The target was a CSD domain-containing protein from Legionellales.

Target sequence: MSIKSIIQRLKDLFCKTSRMSGIIKFFDRKKRFGFIVSGNNEYFFHAAATDPRDFKALQDGQAVTFTITKGKKGPQADKIEIVR

Starting antibody Fv, with heavy (H:) and light (L:) chains each numbered sequentially: VH: EVQLVESGGGLVQPGGSLRLSCAASGFIFRYHGMNWVRQAPGKGLEWVGEIGPVTPIQTTHYAESVKGRFTISRDDSKNSLYLQMNSLKTEDTAVYYCAREDLHFNDTGEPSSDLDPWGQGTTVTVSS VL: DIVMTQTPLSLSVTPGQPASISCKSSQSLVDSDGYNYLNWVLQKPGQSPQRLIYEASKRASGVPDRFSGSGSGTDFTLKISRVEAEDVGVYYCMQNLEPITFGQGTKLEIK

The predicted pose of the binder on its target:
């Protein structure tokens, strides 16, 4: 994949400011990070992007809504909310 | 337990090719970045390259000394990391280790990393 | 590339005595997040490398508390308060702020 193609894919991802729906696919409770699947993509998240009161609900299979933001290691999930 | 086991090393002539494998177990492989590090006989450690975890945009990065000759790939369904080495040179003679990126986070979720675990290594000898 | 320079390159220590290893980087390893992207790795004779210290000063799980790391920015130190026979090996500093680079290694021996 060319550098130009990578840049364009990042631009397309960061143009998505609306909320997305997903399912937590993996959550490491000790390190407090995981991945949310949405469509054909998986997005990294850390529990710091959630309300602390929701920590116990963070588990595999939990439905969430979220936004995409630029993280240090690429696009990641932010402003994560539990779907009740 | 978390384990990494390299294989595929051997004797090869300059200009030849070799493919190394690293079999992972004891963790969910697809969520971790992976690295290759080598050590020439009697020398120190030299980073070879890395491949990122499953993400919308997967990345690879290489040391300048191997760029264009080596290709890192992974097969997450097989928990396997690969190093394709082409156009081998005598200076590529080394023990090759795979190592897992292990992430650490502060209270605000900012990441740092180190390498843990390391495999046992596989020896590549490039000689006429 | 960030150059990592270790001193000394070799160290011979009487058991029970302290040891100190210096690592200097060609540019600052602290990022805007406040982390020092500096790790220490030990390679015991005949073994693969193993992690010791991450974020300059944090001991990895299972590492005895006689090992300590300190420093910030460009100057870092690994100290062993009382050297034991199992501490023999080669110690490397490693930066991961940019593409990983290692110091030359410091060989620790028992005299």
């Amino acid at each position: 994949m060319s550098i130009k193609s990578i840049i364009q894919r990042l631009k397309d991802l960061f143009c998505k400011t609306s909320r997305m729906s997903g399912i937590i696919k993996f959550f490491d409770r000790k390190k407090r990070f995981g991945f949310i699947v949405s469509g054909n993509n998986e997005y990294f998240f850390h529990a710091a992007a959630t309300d602390p009161r929701d920590f116990k609900a963070l588990q595999d299979g939990q439905a969430v809504t979220f936004t995409i933001t630029k993280g240090k290691k690429g696009p990641q999930a932010d402003k994560i909310e539990i779907v009740r | 337990e978390v384990q990494l086991v390299e294989s595929g090393g051997g004797l090869v002539q300059p200009g030849g090719s070799l493919r190394l494998s690293c079999a992972a177990s004891g963790f969910i492989f697809r969520y971790h970045g992976m690295n290759w590090v080598r050590q020439a006989p009697g020398k120190g450690l030299e980073w070879v390259g890395e491949i990122g975890p499953v993400t919308p945009i997967q990345t690879t990065h290489y040391a300048e000394s191997v760029k264009g000759r080596f290709t890192i790939s992974r097969d997450d369904s097989k928990n396997s990391l690969y190093l394709q080495m082409n156009s081998l040179k005598t200076e590529d003679t080394a023990v090759y280790y795979c190592a897992r990126e292990d992430l650490h986070f502060n209270d605000t979720g900012e990441p740092s990393s180190d390498l843990d675990p390391w495999g046992q290594g596989t020896t590549v000898t490039v000689s006429s | 590339d960030i150059v990592m320079t270790q001193t000394p390159l070799s160290l011979s220590v009487t058991p029970g005595q302290p040891a100190s290893i210096s690592c200097k980087s060609s540019q600052s390893l602290v990022d805007s997040d406040g982390y020092n992207y500096l790790n220490w790795v030990l390679q015991k004779p005949g073994q693969s490398p193993q992690r010791l210290i991450y974020e300059a000063s944090k001991r990895a799980s299972g590492v005895p508390d006689r090992f300590s790391g300190s420093g910030s920015g460009t100057d870092f130190t690994l100290k062993i308060s009382r050297v034991e026979a199992e501490d023999v090996g080669v110690y490397y500093c490693m930066q991961n702020l940019e593409p990983i680079t290692f110091g030359q290694g410091t060989k620790l021996e028992i005299k």

Nothing here was measured in an experiment; all structures and binding effects were computed predictions.

## Candidate 1: H:V54G, H:P56L and H:T108Y

In CDR-H2, H:P56 rested against the target's N41 and Y43, while H:V54 grazed target F35 and E42. H:T108, in CDR-H3, just reached target A48. With the three swaps, predicted affinity went down.

The candidate could not be placed reliably on the target. Glycine may have loosened the loop, or leucine may have fitted poorly in proline's place, but the effects could not be separated. The starting design remained the baseline.

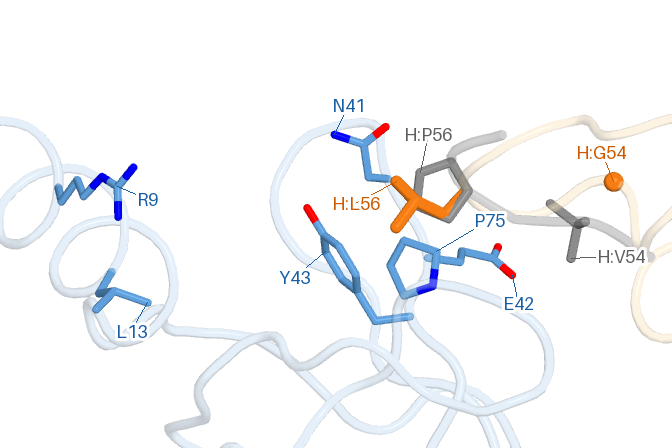
H:P56L and H:V54G near target N41, E42 and Y43, with old side chains in gray, new ones in orange and target residues in blue. The close-ups each come from a single predicted structure, whose polar contacts are dashed; the text follows the consensus of the predictions, so the two can differ.

## Candidate 2: H:R30Y, H:I57T and H:G109L

H:R30 in CDR-H1 formed a salt bridge with target E42, H:I57 in CDR-H2 leaned on target L10, and H:G109 in CDR-H3 brushed target H46 and A48. The binder bearing these swaps was predicted to stick far less well than the baseline.

No dependable complex emerged, and the swaps were dropped. Tyrosine cannot replace arginine's positive charge, so the salt bridge was a reasonable suspect, though either other swap could have contributed.

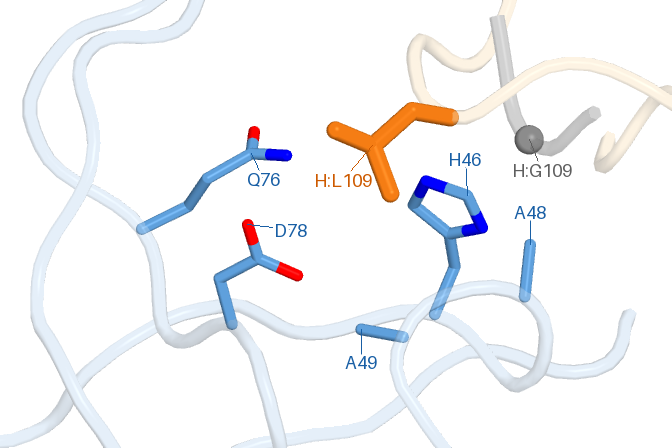
H:G109L with target H46, A48 and their neighbours.

## Candidate 3: H:Y31M

H:Y31 in CDR-H1 did two jobs, lying against target F26 and F35 and hydrogen bonding to target E42. Given methionine there, binding was expected to be greatly diminished.

The new contacts were uncertain, but this single swap isolated the position. Methionine is hydrophobic yet has neither a flat ring nor a hydroxyl, which suggested that greasiness alone did not satisfy this patch. The tyrosine stayed.

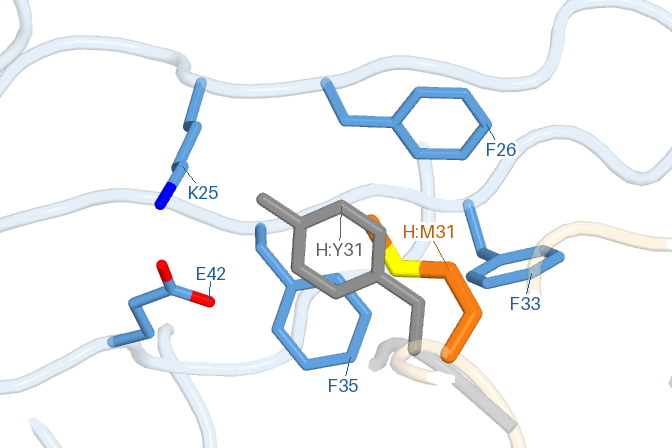
H:Y31M with target F26, F35 and E42.

## Candidate 4: H:Y31N and H:D107Y

The same tyrosine, partner to target F26, F35 and E42, became asparagine. In CDR-H3, H:D107 had only skimmed target R32 and A48. Together the swaps yielded a looser predicted binder and were set aside.

The binding geometry was unresolved. Asparagine can hydrogen bond but probably offered too little surface to two phenylalanines. The loss was smaller than with methionine, although neither swap could be credited for that alone.

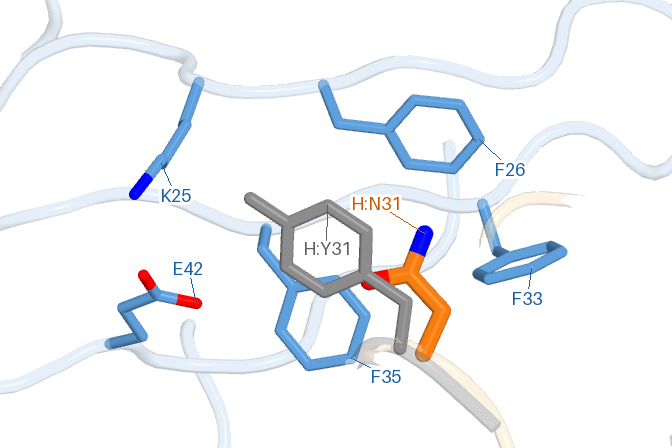
H:Y31N beside target F26, F35 and E42.

## Candidate 5: H:Y31I, H:F105N and H:E110Q

Besides H:Y31, with its contacts to target F26, F35 and E42, this candidate changed two CDR-H3 residues. H:F105 nestled against target F33, F44 and H46, and H:E110 lightly touched target K72. Computed affinity fell sharply.

No trustworthy arrangement was found, and the baseline stood. Removing two rings from an aromatic surface probably cost much of the packing. Because changing H:Y31 alone had already been damaging, the contribution of H:F105 remained unknown.

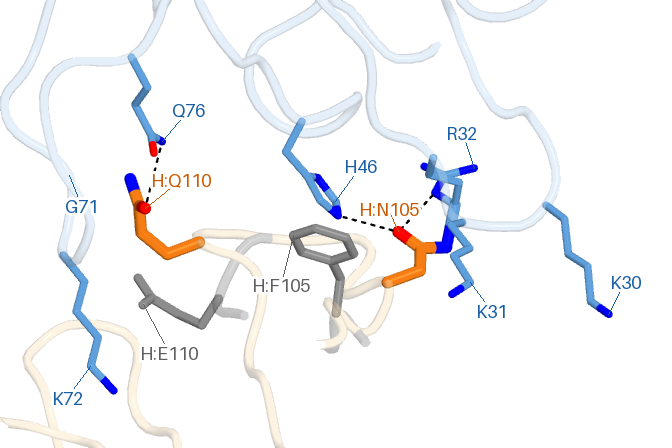
H:F105N and H:E110Q with target K31, H46 and K72.

## Candidate 6: H:V54E

H:V54 in CDR-H2 made only glancing contact with target F35 and E42. With glutamate there, the binder was predicted to hold the target less well than the baseline.

The glutamate's position could not be established, but it may have brought a negative charge too near target E42. Even a residue with little contact can be constrained by its surroundings. Valine was retained.

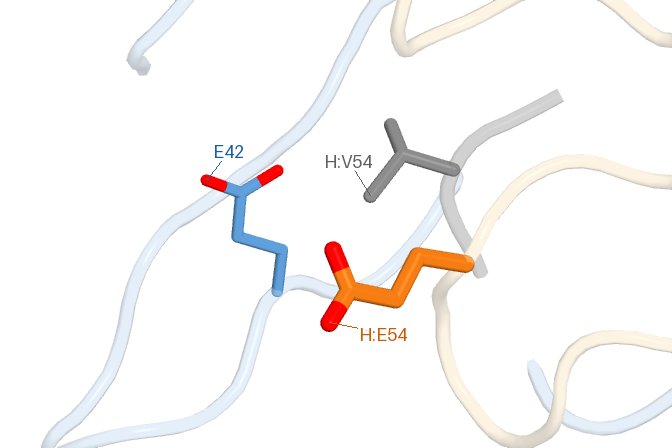
H:V54E and target E42.

## Candidate 7: H:P56V

This swap replaced the CDR-H2 proline that sat against target N41 and Y43. Given valine, expected binding was essentially unaltered.

Valine kept both contacts, suggesting that a compact nonpolar side chain sufficed and proline's ring was dispensable. With no clear gain, the baseline kept proline.

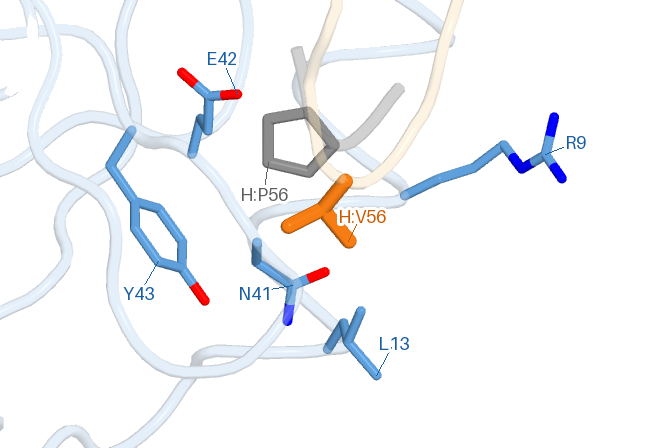
H:P56V with target N41, E42 and Y43.

## Candidate 8: H:I57S and L:E98T

H:I57 lay against target L10, whereas L:E98 in CDR-L3 had no consistent target partner. Applied to the baseline, the pair yielded weaker modelled binding.

The complex was too uncertain to read, and neither swap was kept. Serine might have given up useful nonpolar contact, but an indirect effect of the light-chain swap was also possible.

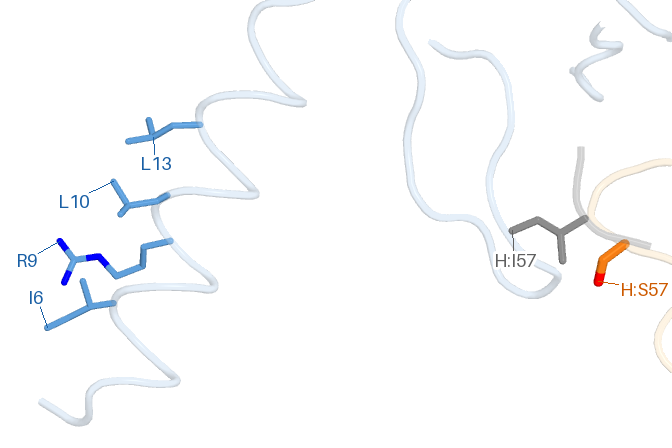
H:I57S with target I6, R9, L10 and L13.

## Candidate 9: H:Y31S

Serine replaced the CDR-H1 tyrosine that covered target F26 and F35 and bonded to target E42. Predicted affinity dropped steeply.

No reliable bound structure resulted, and the swap was discarded. Serine has a hydroxyl but lacks tyrosine's reach and ring. Read alongside methionine, asparagine and isoleucine, it suggested that this site favored an aromatic surface with a polar tip.

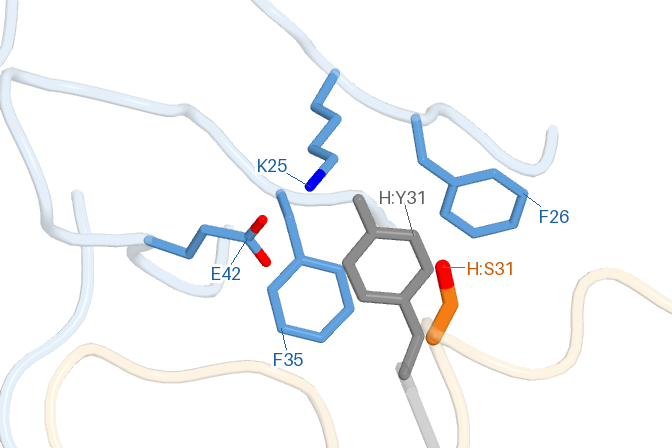
H:Y31S with target K25, F26, F35 and E42.

## Candidate 10: H:D102E

H:D102 in CDR-H3 formed a salt bridge with target K31. The binder bearing glutamate was predicted to stick about as well as the baseline.

The bridge survived, probably because the flexible lysine could accommodate an acid one carbon longer. Aspartate remained in the baseline.

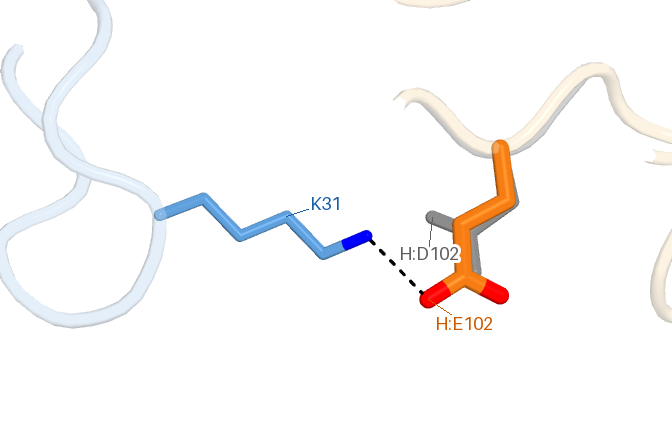
H:D102E and target K31.

## Candidate 11: H:I28M and H:R30W

Both swaps lay in CDR-H1, where H:I28 touched target F26 and H:R30 paired with target E42. Given the two, much poorer binding was expected.

The candidate found no convincing placement and was dropped. As in candidate 2, an uncharged aromatic had replaced the arginine. That strengthened the case for the salt bridge, although neither candidate changed it alone.

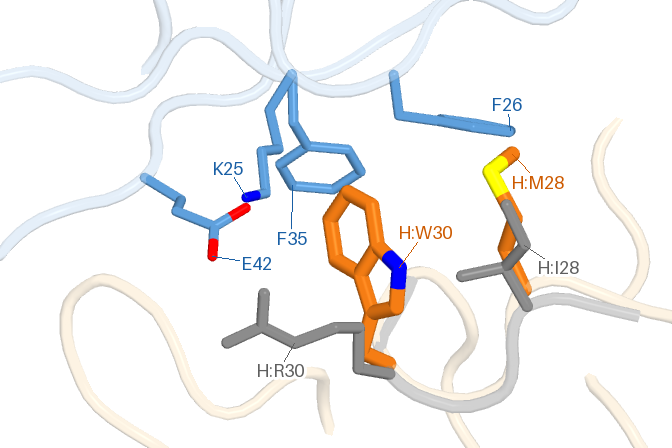
H:R30W and H:I28M, laid onto the baseline's pose, with target K25, F26, F35 and E42.

## Candidate 12: H:E101Y

H:E101 in CDR-H3 made a salt bridge with target K73. Tyrosine at this position yielded a far looser predicted binder.

Its contacts could not be assigned. Losing the charge pair was the likeliest explanation, perhaps compounded by crowding from the ring. Glutamate was kept.

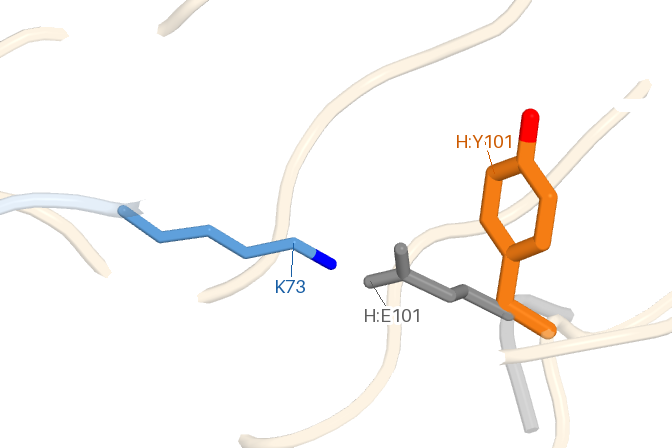
H:E101Y and target K73.

## Candidate 13: H:I57T and H:P111Y

H:I57 in CDR-H2 contacted target L10, and H:P111 in CDR-H3 lay along target K72 and K73. Predicted affinity went up, and both swaps entered the baseline.

H:T57 now rested on target P75. H:Y111 pressed against target K72 and made a backbone hydrogen bond with it, while H:Y31 gained packing against target E42. A ring can cover lysine's hydrocarbon stem, and replacing proline frees the backbone, so both features may have helped. Neither swap was isolated, but H:I57T, also present in candidate 2, was evidently acceptable in this company.

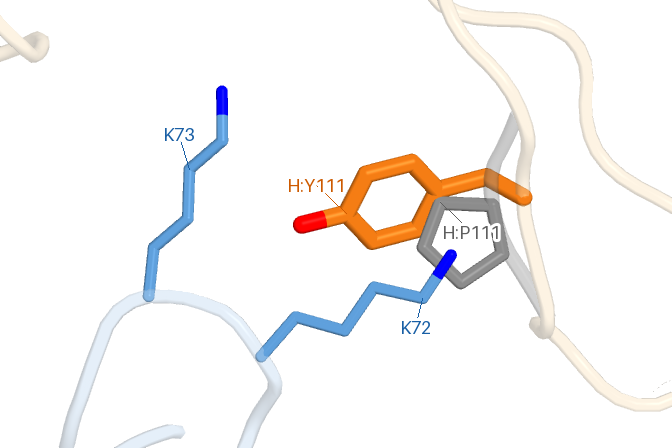
H:P111Y with target K72 and K73.

## Candidate 14: H:E110D, H:S112T and L:Y35N

H:E110 and H:S112 flanked the new tyrosine in CDR-H3, and L:Y35 lay in CDR-L1. None touched the target consistently in the baseline. The binder bearing all three swaps was predicted to stick better and became the baseline.

The new residues made no lasting target contacts either, so contacts did not explain the gain. A change in loop shape was one possibility.

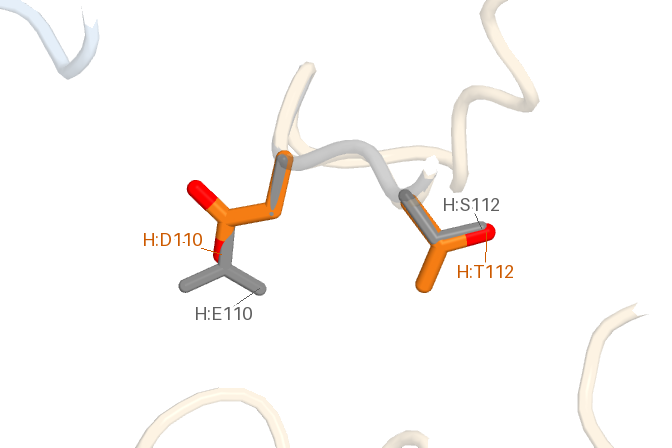
H:E110D and H:S112T, with no target residue close enough to draw.

## Candidate 15: H:Y111Q

In this baseline, H:Y111 lay against target K72 and K73 and kept its backbone hydrogen bond to K72. Given glutamine, binding was expected to diminish.

H:Q111 only grazed target F44, K72 and K73. A salt bridge from L:D31 to target K72, seen in the starting design, reappeared but did not compensate. This single swap suggested that the ring's packing mattered beyond any benefit of removing proline. Tyrosine stayed.

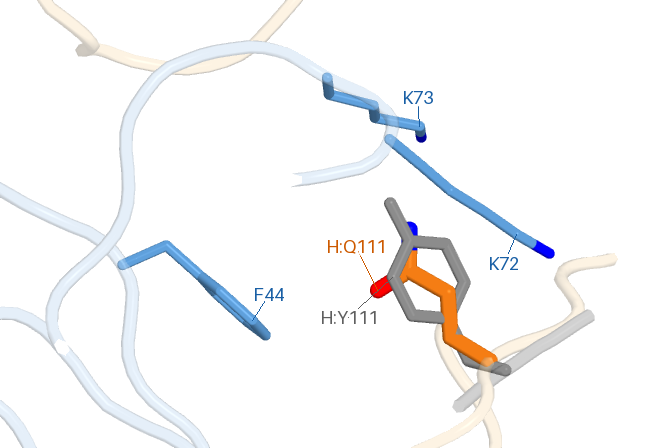
H:Y111Q with target F44, K72 and K73.

## Candidate 16: H:F29L

H:F29 in CDR-H1 had no regular contact with the target. Leucine in its place yielded a tighter predicted binder and was carried forward.

H:L29 also lacked a steady target partner, leaving the gain unexplained by contacts. It may have adjusted how the loop presented neighbouring H:R30 and H:Y31.

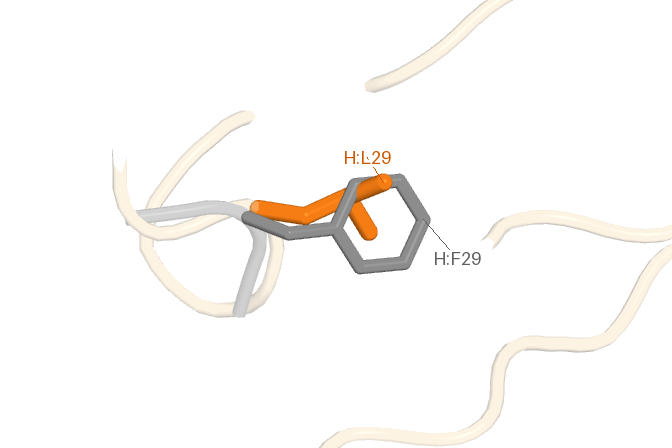
H:F29L, with no target residue near enough to show.

## The final design

Candidate 16 was the overall best, with predicted binding far better than at the start. It carried H:F29L, H:I57T, H:E110D, H:P111Y, H:S112T and L:Y35N.

Final sequence: VH: EVQLVESGGGLVQPGGSLRLSCAASGFILRYHGMNWVRQAPGKGLEWVGEIGPVTPTQTTHYAESVKGRFTISRDDSKNSLYLQMNSLKTEDTAVYYCAREDLHFNDTGDYTSDLDPWGQGTTVTVSS VL: DIVMTQTPLSLSVTPGQPASISCKSSQSLVDSDGNNYLNWVLQKPGQSPQRLIYEASKRASGVPDRFSGSGSGTDFTLKISRVEAEDVGVYYCMQNLEPITFGQGTKLEIK

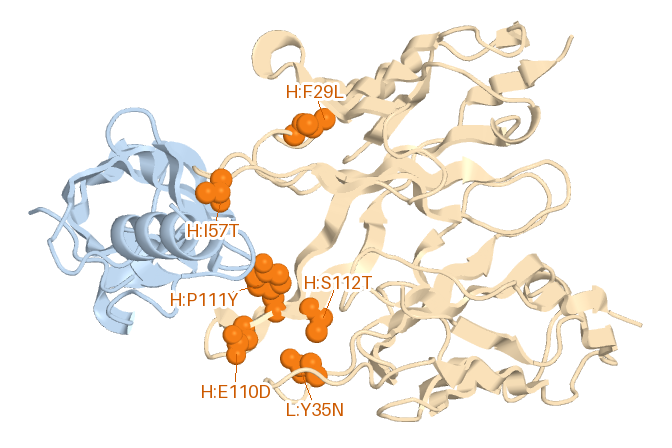
The whole final complex, with the target in pale blue, the binder in pale orange and side chains that differ from the start as orange spheres.

The predictions favored aromatic side chains on the target's exposed strands. H:Y31, on target F26, F35 and E42, had the strongest support. H:F105 met target K31, F33, F44 and H46, though it was never changed alone. Nearby, compact residues fitted: H:V54 by target E42, proline or valine at H:56 against target N41 and Y43, and H:T57 on target P75.

Around that core, the predictions favored complementary charges: H:R30 for target E42, H:E101 for target K73, either acid at H:102 for target K31, and L:D33 for target K72. That lysine also hydrogen bonded to L:Y37, and tyrosine at H:111 covered both it and target K73.

Swaps without direct contacts also improved predicted binding, so the loops' supporting positions deserved attention. The changes to avoid were removing the rings at H:31 or H:111, trading salt-bridging residues for bulky neutral ones, and placing an acid at H:54 beside target E42.